This site on a copper-binding protein from Alphaproteobacteria poses a mixed chemical problem. Its loops display phenylalanines among histidines, glycines and serines, while arginine and lysine side chains lie nearby. A binder, here an antibody Fv, faces greasy rings, exposed backbone and positive charge within a single footprint.

Target sequence: MTRSESLMLASLALTFPAATLAGQPDWSHPMPVHVDLSSFKFAPATIRLKAGQPVLLHLVNASSGGHDFTAKDFFAAASVRSSDAAKISKGSIEVAGHQSAEVALVPKAGRYSLRCSHAFHSTLGMKGTILVQ

Starting Fv: VH: EVQLVQSGAEVKKPGESLKISCKGSGYISTNVLIGWVRQMPGKGLEWMGIIIIDNGVARYSPSFQGQVTISADKSITTAYLQWSSLKASDTAMYYCARDNSDTRPVFEHWGQGTLVTVSS VL: DIVMTQTPLSSPVTLGQPASISCRSSQSLVLSDGTNALYWLQQRPGQPPRLLIYEASKRYSGVPDRFSGSGAGTDFTLKISRVEAEDVGVYYCMQAYQLPLTFGGGTKVEIK

Computed backbone of the complex, before any changes:
Amino acid sequence: MTRSESLMLASLALTFPAATLAGQPDWSHPMPVHVDLSSFKFAPATIRLKAGQPVLLHLVNASSGGHDFTAKDFFAAASVRSSDAAKISKGSIEVAGHQSAEVALVPKAGRYSLRCSHAFHSTLGMKGTILVQ
Amino acid sequence: EVQLVQSGAEVKKPGESLKISCKGSGYISTNVLIGWVRQMPGKGLEWMGIIIIDNGVARYSPSFQGQVTISADKSITTAYLQWSSLKASDTAMYYCARDNSDTRPVFEHWGQGTLVTVSS
Amino acid sequence: DIVMTQTPLSSPVTLGQPASISCRSSQSLVLSDGTNALYWLQQRPGQPPRLLIYEASKRYSGVPDRFSGSGAGTDFTLKISRVEAEDVGVYYCMQAYQLPLTFGGGTKVEIK
């Protein structure tokens, strides 16, 4: 006459919380931000963002020639979605004629310069400002 | 390979009009810039202006604004430099230079030059 | 307008010896991405100009490696490590920082 012992583990559940993703932005609903790269200008020429708010930067080149979105300090300060990081080379996103590009990022507070680095483009006025407040 | 061929030398009198040309090859893309540069006899280079072939928009040096007209014919890949009334001081060599706006170098290709002589 | 000042005006050089050309701008040519909007052209006697160096230090395709550019901001240098007979001509710096585009006055390199 023996009963089976049911183990009572009123024990410390040293269940470790799953490693949280607390250091990663929520990429599920980034705020869309549209920028046109045509006619040797950025439109808008001043891009206004909120610090810490995830954005989806949507760059559209409707012209026949290539343009880029060169903003070295802006991209260096931002937290870029890892799947988009390869789209940025030397602080610049190249957008071929009749193409578009999308990059998700969390911008850091600051005022940043923007230019197209193609020959003569910023000289002809293709430059702007990114203001993150 | 890009080549720029300019129209031939001109001998003119003061007050006459003139239109010189710069024809490029391989301008199937429309995102090309053509600049015009003056070189007076025995002098250095002076930038006159630049035109976007695709849309015909020109920008001028202040020294040449209102003195010349820069234009383009996209269908034959040709840029033009034009005077409505030549002066003796317009005697110079005129170069065109092309820039492919898809790259970082500027003025990668130059025409052979057009010598314009204006004398009474 | 940005004033571009070249020195020397003339540089007579023994064949095979170095030449050094200075270009100074009246204001900084550093663009917002750190690029120097400074360019070097060569004009051989009786020929159109040709591009040698872009963005202060980058050698254009087909330019011999004896040509090098350096400097930043307002002070720039073109060097020819060993001058050859074909290097005779006038050298110009040019800025593309802003319109109007402006050139230096030129430096004549010649064999003595």
């Amino acid at each position: 006459m023996t009963r089976s012992e049911s183990l009572m583990l009123a024990s410390l559940a040293l269940t470790f919380p799953a490693a949280t993703l607390a250091g990663q932005p929520d990429w599920s609903h980034p705020m869309p931000v549209h920028v046109d790269l045509s006619s040797f200008k950025f439109a808008p020429a001043t891009i206004r963002l909120k610090a810490g708010q995830p954005v989806l930067l949507h760059l559209v080149n409707a012209s026949s020639g290539g343009h880029d979105f060169t903003a070295k300090d802006f991209f260096a300060a931002a937290s870029v979605r890892s799947s988009d990081a390869a789209k940025i080379s030397k602080g610049s996103i190249e957008v071929a004629g009749h193409q578009s590009a999308e990059v998700a990022l969390v911008p850091k507070a600051g005022r940043y310069s923007l230019r197209c680095s193609h020959a003569f483009h910023s000289t002809l006025g293709m430059k702007g400002t990114i203001l993150v407040q | 390979e890009v080549q720029l061929v300019q129209s031939g030398a001109e001998v003119k009198k003061p007050g006459e009009s003139l239109k010189i040309s710069c024809k490029g090859s391989g301008y199937i893309s429309t995102n090309v810039l053509i600049g015009w540069v003056r070189q007076m006899p025995g002098k250095g280079l002076e930038w006159m202006g630049i035109i976007i072939i695709d849309n015909g928009v020109a920008r001028y040096s202040p020294s040449f604004q209102g003195q010349v007209t820069i234009s383009a014919d996209k269908s034959i890949t040709t840029a033009y430099l034009q005077w409505s009334s030549l002066k003796a001081s317009d005697t110079a060599m005129y170069y065109c230079a092309r820039d492919n706006s898809d790259t970082r170098p500027v003025f990668e290709h130059w025409g052979q030059g057009t010598l314009v002589t204006v004398s009474s | 307008d940005i004033v571009m000042t070249q020195t020397p005006l003339s540089s007579p050089v023994t064949l095979g010896q170095p030449a050094s050309i200075s270009c100074r701008s009246s204001q900084s040519l550093v663009l917002s991405d750190g690029t120097n909007a400074l360019y070097w052209l060569q004009q051989r006697p009786g020929q159109p100009p040709r591009l040698l160096i872009y963005e202060a230090s980058k050698r254009y395709s087909g330019v011999p490696d004896r040509f090098s550019g350096s400097g930043a901001g307002t002070d720039f240098t073109l060097k020819i490590s060993r001058v050859e007979a074909e290097d005779v001509g006038v050298y110009y710096c040019m800025q593309a920082y802003q319109l109007p585009l402006t050139f230096g006055g030129g430096t004549k390199v010649e064999i003595k």

All structures and outcomes here are computed rather than measured, and real binding may differ. Numbering runs sequentially along each chain rather than by an antibody scheme. Binder residues are labelled heavy or light, and unlabelled residues belong to the target. Each mutant is built on and compared with the incumbent, the best design so far.

## Mutant 1

The swaps are heavy N31L + heavy S101Q + light L99M. In the starting design, heavy Asn31 rests on Gly65, the backbone of heavy Ser101 hydrogen-bonds to His118, and light Leu99 lies against Thr123.

These swaps within the binding region are predicted to strongly disfavor binding. No reliable pose emerges, so contacts cannot explain the loss, and the starting design stays.

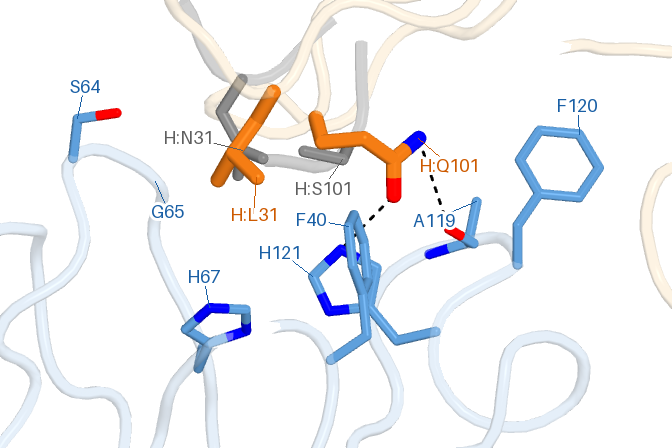
Heavy S101Q and heavy N31L near Phe40, Gly65 and His121, with old side chains gray, new ones orange and target residues blue. These views use one predicted model apiece and draw its polar contacts as dashes; the text counts only contacts that most of the models share.

## Mutant 2

Next comes heavy D54N + heavy R59W + heavy D99F + heavy S101V. Heavy Asp54 grazes Ser64, heavy Arg59 hydrogen-bonds to the Leu124 backbone, heavy Asp99 touches Phe120, and heavy Ser101 bonds to His118.

For this set, predicted binding is much lower. Heavy Asn54 has no stable partner, heavy Trp59 meets Thr123, heavy Phe99 stays on Phe120, and heavy Val101 contacts Phe40, Phe120 and His121. The pose shifts and heavy Leu33 leaves Phe120 and Leu124, perhaps because the added bulk cannot fit the original arrangement.

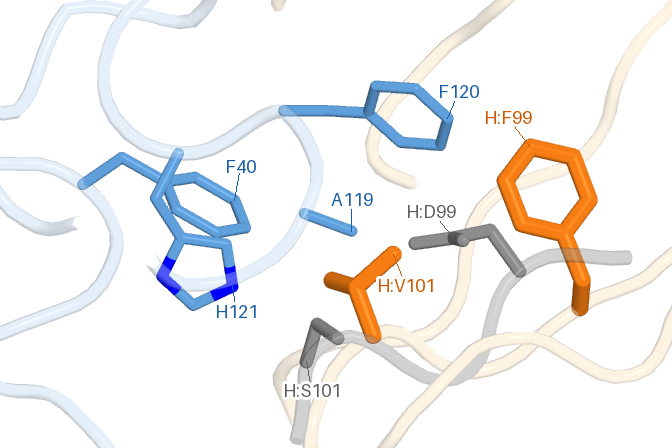
Heavy S101V and heavy D99F with target Phe40, Ala119, Phe120 and His121.

## Mutant 3

Heavy T103D + heavy F107W alters CDR-H3. Heavy Thr103 shares a backbone-to-backbone hydrogen bond with Ala119, and heavy Phe107 presses on Phe120.

This double swap is expected to weaken binding greatly. The complex cannot be placed with confidence, so crowding of Phe120 by the larger ring is only a guess.

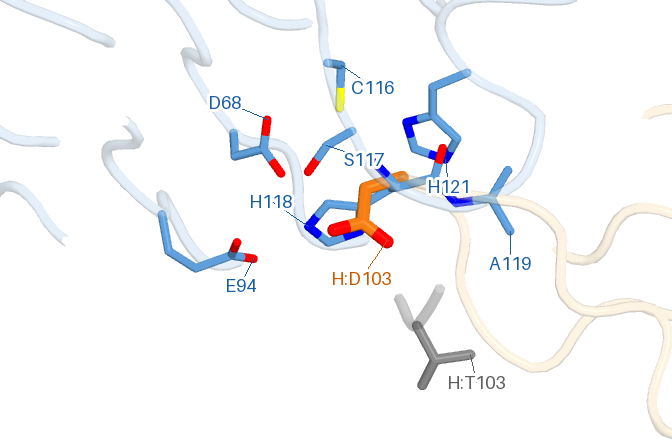
Heavy T103D, laid onto the earlier design's pose, with target Asp68, Glu94, His118 and Ala119.

## Mutant 4

Consider heavy L33Y + heavy D102T + heavy V106F + light Q98H. Heavy Leu33 touches Phe120 and Leu124, heavy Asp102 hydrogen-bonds to the Gly66 backbone, heavy Val106 covers Ala119 and Phe120, and light Gln98 brushes Thr123.

Together these swaps strongly disfavor binding in the model. With no dependable pose, the cause remains open.

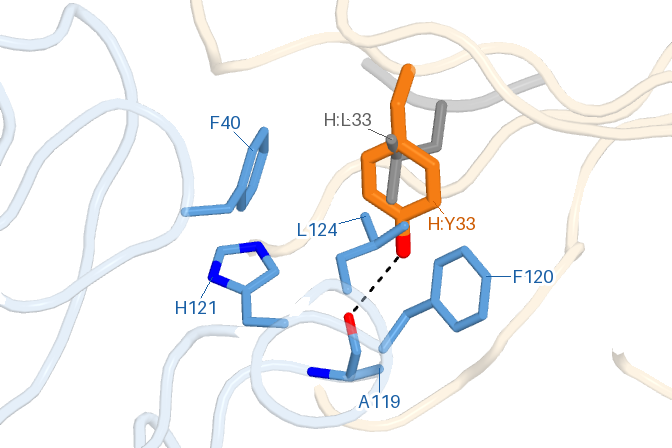
Heavy L33Y with target Phe40, Phe120, His121 and Leu124.

## Mutant 5

The swaps are heavy S101W + light L31E + light A37L. Heavy Ser101 offers its backbone bond to His118, light Leu31 leans on Arg115, and light Ala37 has no consistent target contact.

For this trio, predicted binding is higher, and the mutant becomes the incumbent. Heavy Trp101 keeps the backbone bond, spreads against Phe40, Gly65, His67 and His121, and hydrogen-bonds to His121 and the Gly66 backbone. Light Glu31 forms salt bridges with Arg115 and Lys127 and a hydrogen bond to Ser122, while light Leu37 only skims the target. Heavy Asn31 takes over from heavy Thr30 in bonding to Ser64.

Tryptophan's broad ring and polar NH plausibly suit a surface of glycine and histidine, and glutamate complements the basic patch. Their separate contributions are unknown.

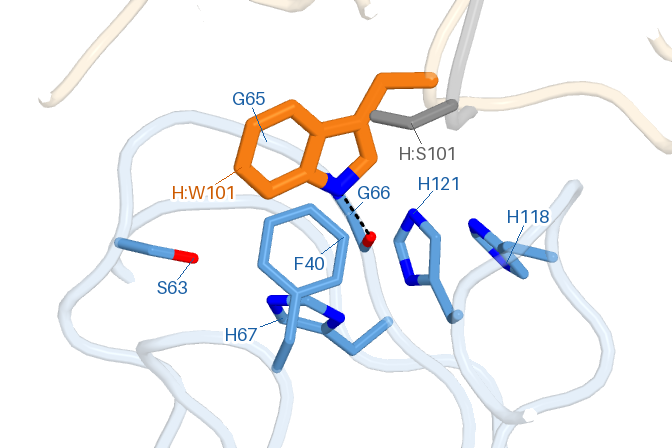
Heavy S101W with target Phe40, Gly65, Gly66, His67, His118 and His121.

## Mutant 6

Heavy L33F + light A96T changes both chains. In the incumbent, heavy Leu33 touches Phe40, while light Ala96 contacts Phe120 and hydrogen-bonds through its backbone to Thr123.

This pair is computed to strengthen binding and is carried forward. Heavy Phe33 reaches Phe40, Phe120, His121 and Leu124, and light Thr96 keeps alanine's contacts, although heavy Arg59 loses its bond to Leu124. Fuller packing of the hydrophobic cluster is a likely reason, but neither swap is tested alone.

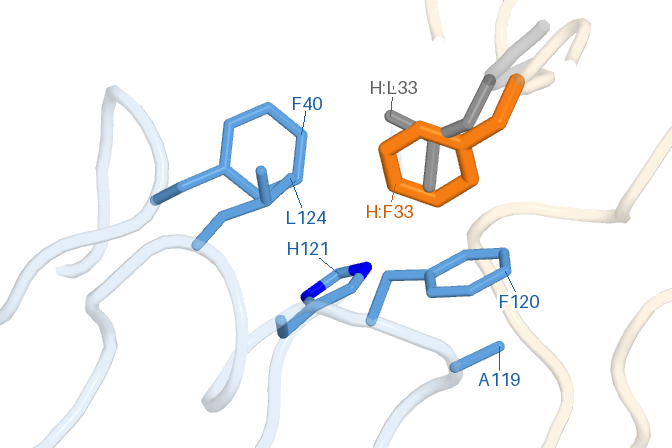
Heavy L33F with target Phe40, Phe120, His121 and Leu124.

## Mutant 7

Next is heavy W101S + heavy D102N + light E31Y. Heavy Trp101 spans Phe40, the Gly65 loop and His121, heavy Asp102 bonds to the Gly66 backbone, and light Glu31 pairs with Arg115 and Lys127.

These interface swaps are predicted to disfavor binding sharply. Heavy Ser101 holds no lasting contact, and light Tyr31 touches Arg115 and Ser122 without salt bridges. Heavy Asn102 keeps the Gly66 bond, so the missing ring and the missing light-chain charge are the likelier causes.

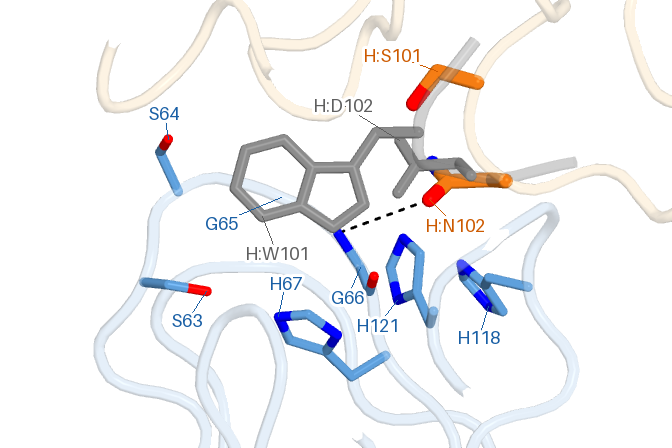
Heavy W101S and heavy D102N with target Gly65, Gly66, His67, His118 and His121.

## Mutant 8

Heavy W101F + light E31I replaces the tryptophan that bonds to Gly66 and His121, and the glutamate that engages Arg115, Ser122 and Lys127.

For this pair, modelled binding is far lower, with no trustworthy pose. Neither new side chain can form those polar bonds, which hints that hydrophobic bulk is insufficient at one or both positions.

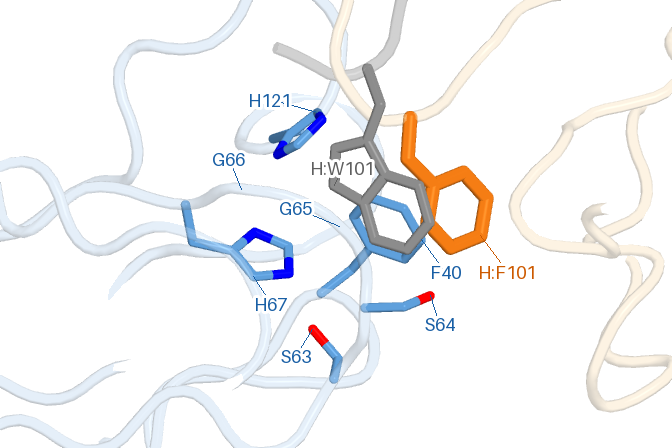
Heavy W101F with target Phe40, Gly65, Gly66, His67 and His121.

## Mutant 9

The swaps are heavy R104Y + light S32T + light L37V. Heavy Arg104 hydrogen-bonds to Ser117 and sits near the like charge of Arg115. Light Ser32 grazes Ser113 and Arg115, and light Leu37 grazes Arg115 and Ser122.

This triple swap is expected to weaken binding greatly. Heavy Tyr104 hydrogen-bonds to Asp68 and Glu94 and rests on Ser117 and His118, light Thr32 meets Ser113, and light Val37 falls out of contact. With a repulsion removed and bonds added, the contacts do not explain the result.

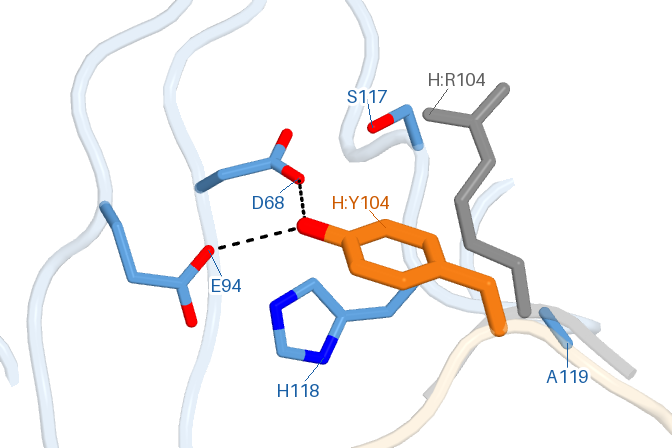
Heavy R104Y with target Asp68, Glu94, Ser117 and His118.

## Mutant 10

Consider heavy I52M + heavy T103V + light D33Y. Heavy Ile52 touches Phe40 and Leu124, and heavy Thr103 bonds to the Ala119 backbone. Light Asp33 lies against Thr70 and Lys72 and forms a salt bridge with Arg115.

These swaps strongly disfavor predicted binding. Heavy Met52 retains only Phe40, and heavy Val103 loses the backbone bond. Light Tyr33 touches more of the target but has no salt bridge, and light Glu31 lets go of Ser122 and Lys127. Wider contact apparently cannot repay the lost polar interactions.

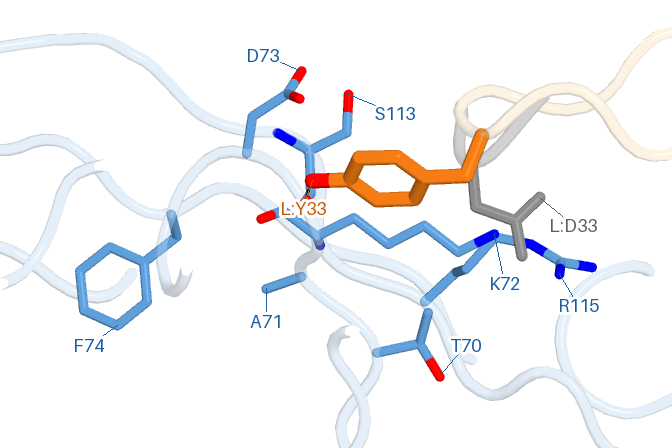
Light D33Y with target Thr70, Lys72, Ser113 and Arg115.

## Mutant 11

Next comes heavy D54Y + heavy D102N + heavy V106M + light L99H. Heavy Asp54 and heavy Asp102 hydrogen-bond to Ser64 and the Gly66 backbone respectively. Heavy Val106 covers Ala119 and Phe120, and light Leu99 touches Thr123.

For this combination, computed binding is much lower. The pose is too uncertain to show which swap is responsible.

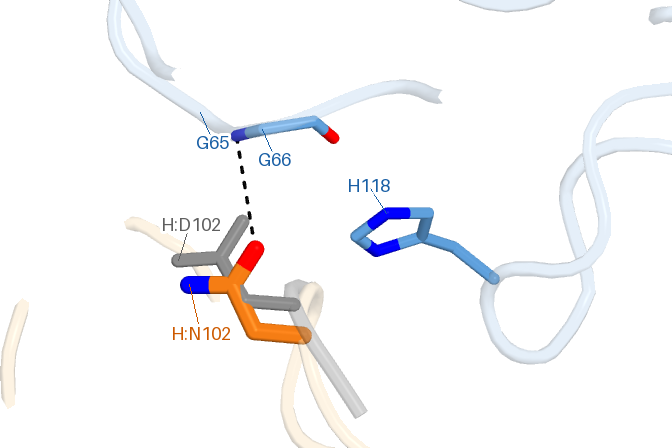
Heavy D102N with target Gly65, Gly66 and His118.

## Mutant 12

The swaps are heavy D99S + heavy D102N + light T35V + light Y97F. Heavy Asp99 abuts Phe120 and heavy Asp102 bonds to Gly66, while light Thr35 and light Tyr97 just reach Arg115 and Thr123 respectively.

This quadruple swap is predicted to strengthen binding, giving a new incumbent. Each new residue keeps its predecessor's contacts, and light Glu31 even loses its salt bridge to Arg115, so the contacts offer no clear reason. One possibility is that neutral side chains cost less than carboxylates to strip of water, especially beside Phe120.

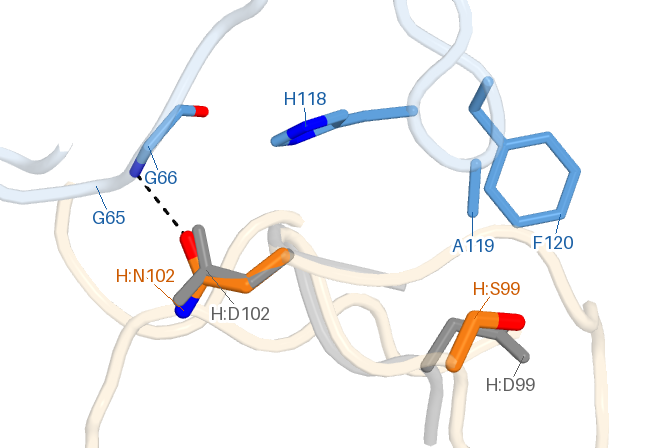
Heavy D102N and heavy D99S with target Gly66, His118, Ala119 and Phe120.

## Mutant 13

In heavy N102D + light D33G, the outgoing asparagine bonds to the Gly66 backbone, and the outgoing aspartate contacts Thr70 and Lys72 and pairs with Arg115.

These swaps are modelled to disfavor binding strongly. Heavy Asp102 keeps the bond, but light Gly33 scarcely reaches Lys72, and light Glu31 loses its bridge to Lys127. Earlier incumbents tolerate heavy Asp102, so removal of the light-chain carboxylate is the stronger suspect.

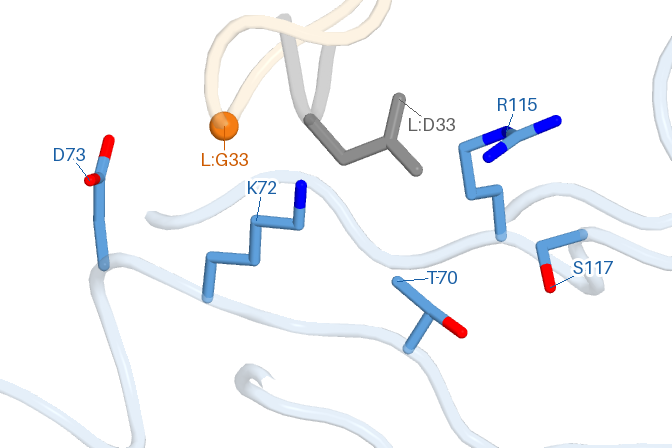
Light D33G with target Thr70, Lys72 and Arg115.

## Mutant 14

Consider heavy I50L + heavy R59W + light D33E + light F97D. Heavy Ile50 touches Phe120, heavy Arg59 rests on Leu124, light Asp33 pairs with Arg115, and light Phe97 brushes Thr123.

For this set, expected binding is far lower. Heavy Leu50, heavy Trp59 and light Asp97 keep the same partners. Light Glu33 hydrogen-bonds to Ser113 and Lys72 but forms no bridge to Arg115, while light Glu31 gives up Ser122 and Lys127 and pairs with Arg115. The longer acid may disturb this network, though the other swaps could contribute.

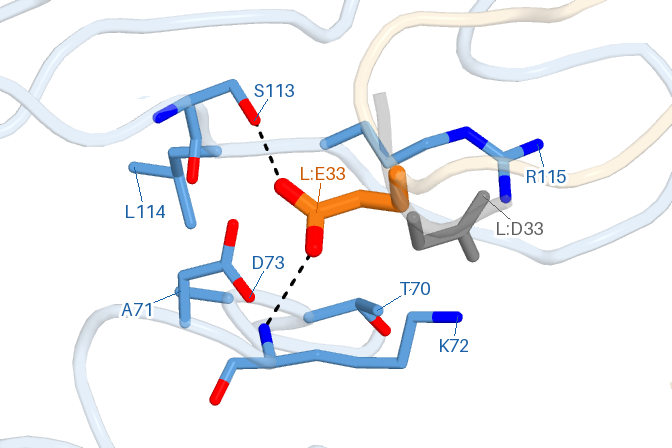
Light D33E with target Thr70, Lys72, Ser113 and Arg115.

## What the predictions favor

The overall best is mutant 12, predicted to bind far better than the start. It carries heavy L33F + D99S + S101W + D102N and light L31E + T35V + A37L + A96T + Y97F.

Its sequence: VH: EVQLVQSGAEVKKPGESLKISCKGSGYISTNVFIGWVRQMPGKGLEWMGIIIIDNGVARYSPSFQGQVTISADKSITTAYLQWSSLKASDTAMYYCARSNWNTRPVFEHWGQGTLVTVSS VL: DIVMTQTPLSSPVTLGQPASISCRSSQSLVESDGVNLLYWLQQRPGQPPRLLIYEASKRYSGVPDRFSGSGAGTDFTLKISRVEAEDVGVYYCMQTFQLPLTFGGGTKVEIK

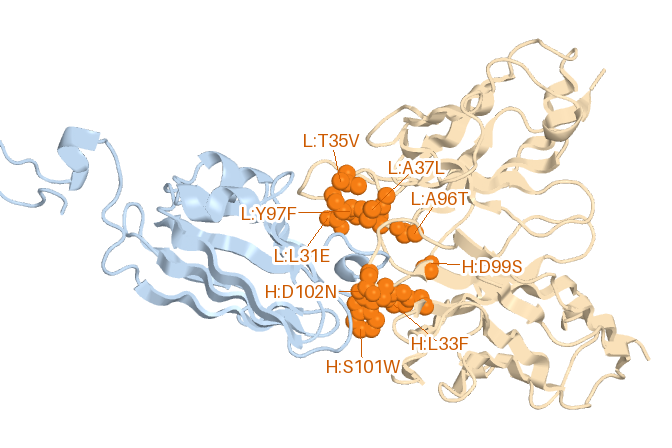
The whole final complex, with the target pale blue, the binder pale orange and side chains that differ from the start as orange spheres.

Every mutant combines swaps, so preferences at single positions are inferences. The predictions favor an uncharged, mostly hydrophobic enclosure for target Phe120, built from heavy Phe33, Ile50, Ser99, Val106 and Phe107 with light Thr96 and Leu101. Beside it they favor heavy Trp101, a large ring that also hydrogen-bonds, with heavy Asn102 and heavy Thr103 holding the target's backbone. Against the basic patch they favor two acids, light Glu31 reaching Lys127 and the shorter light Asp33 pairing with Arg115.

They argue against replacing those acids or the tryptophan, and against enlarging heavy Val106 or heavy Phe107, changes seen only in mutants that lose a reliable pose. Extra contacts alone are a poor guide, particularly when they come at the cost of the salt bridges.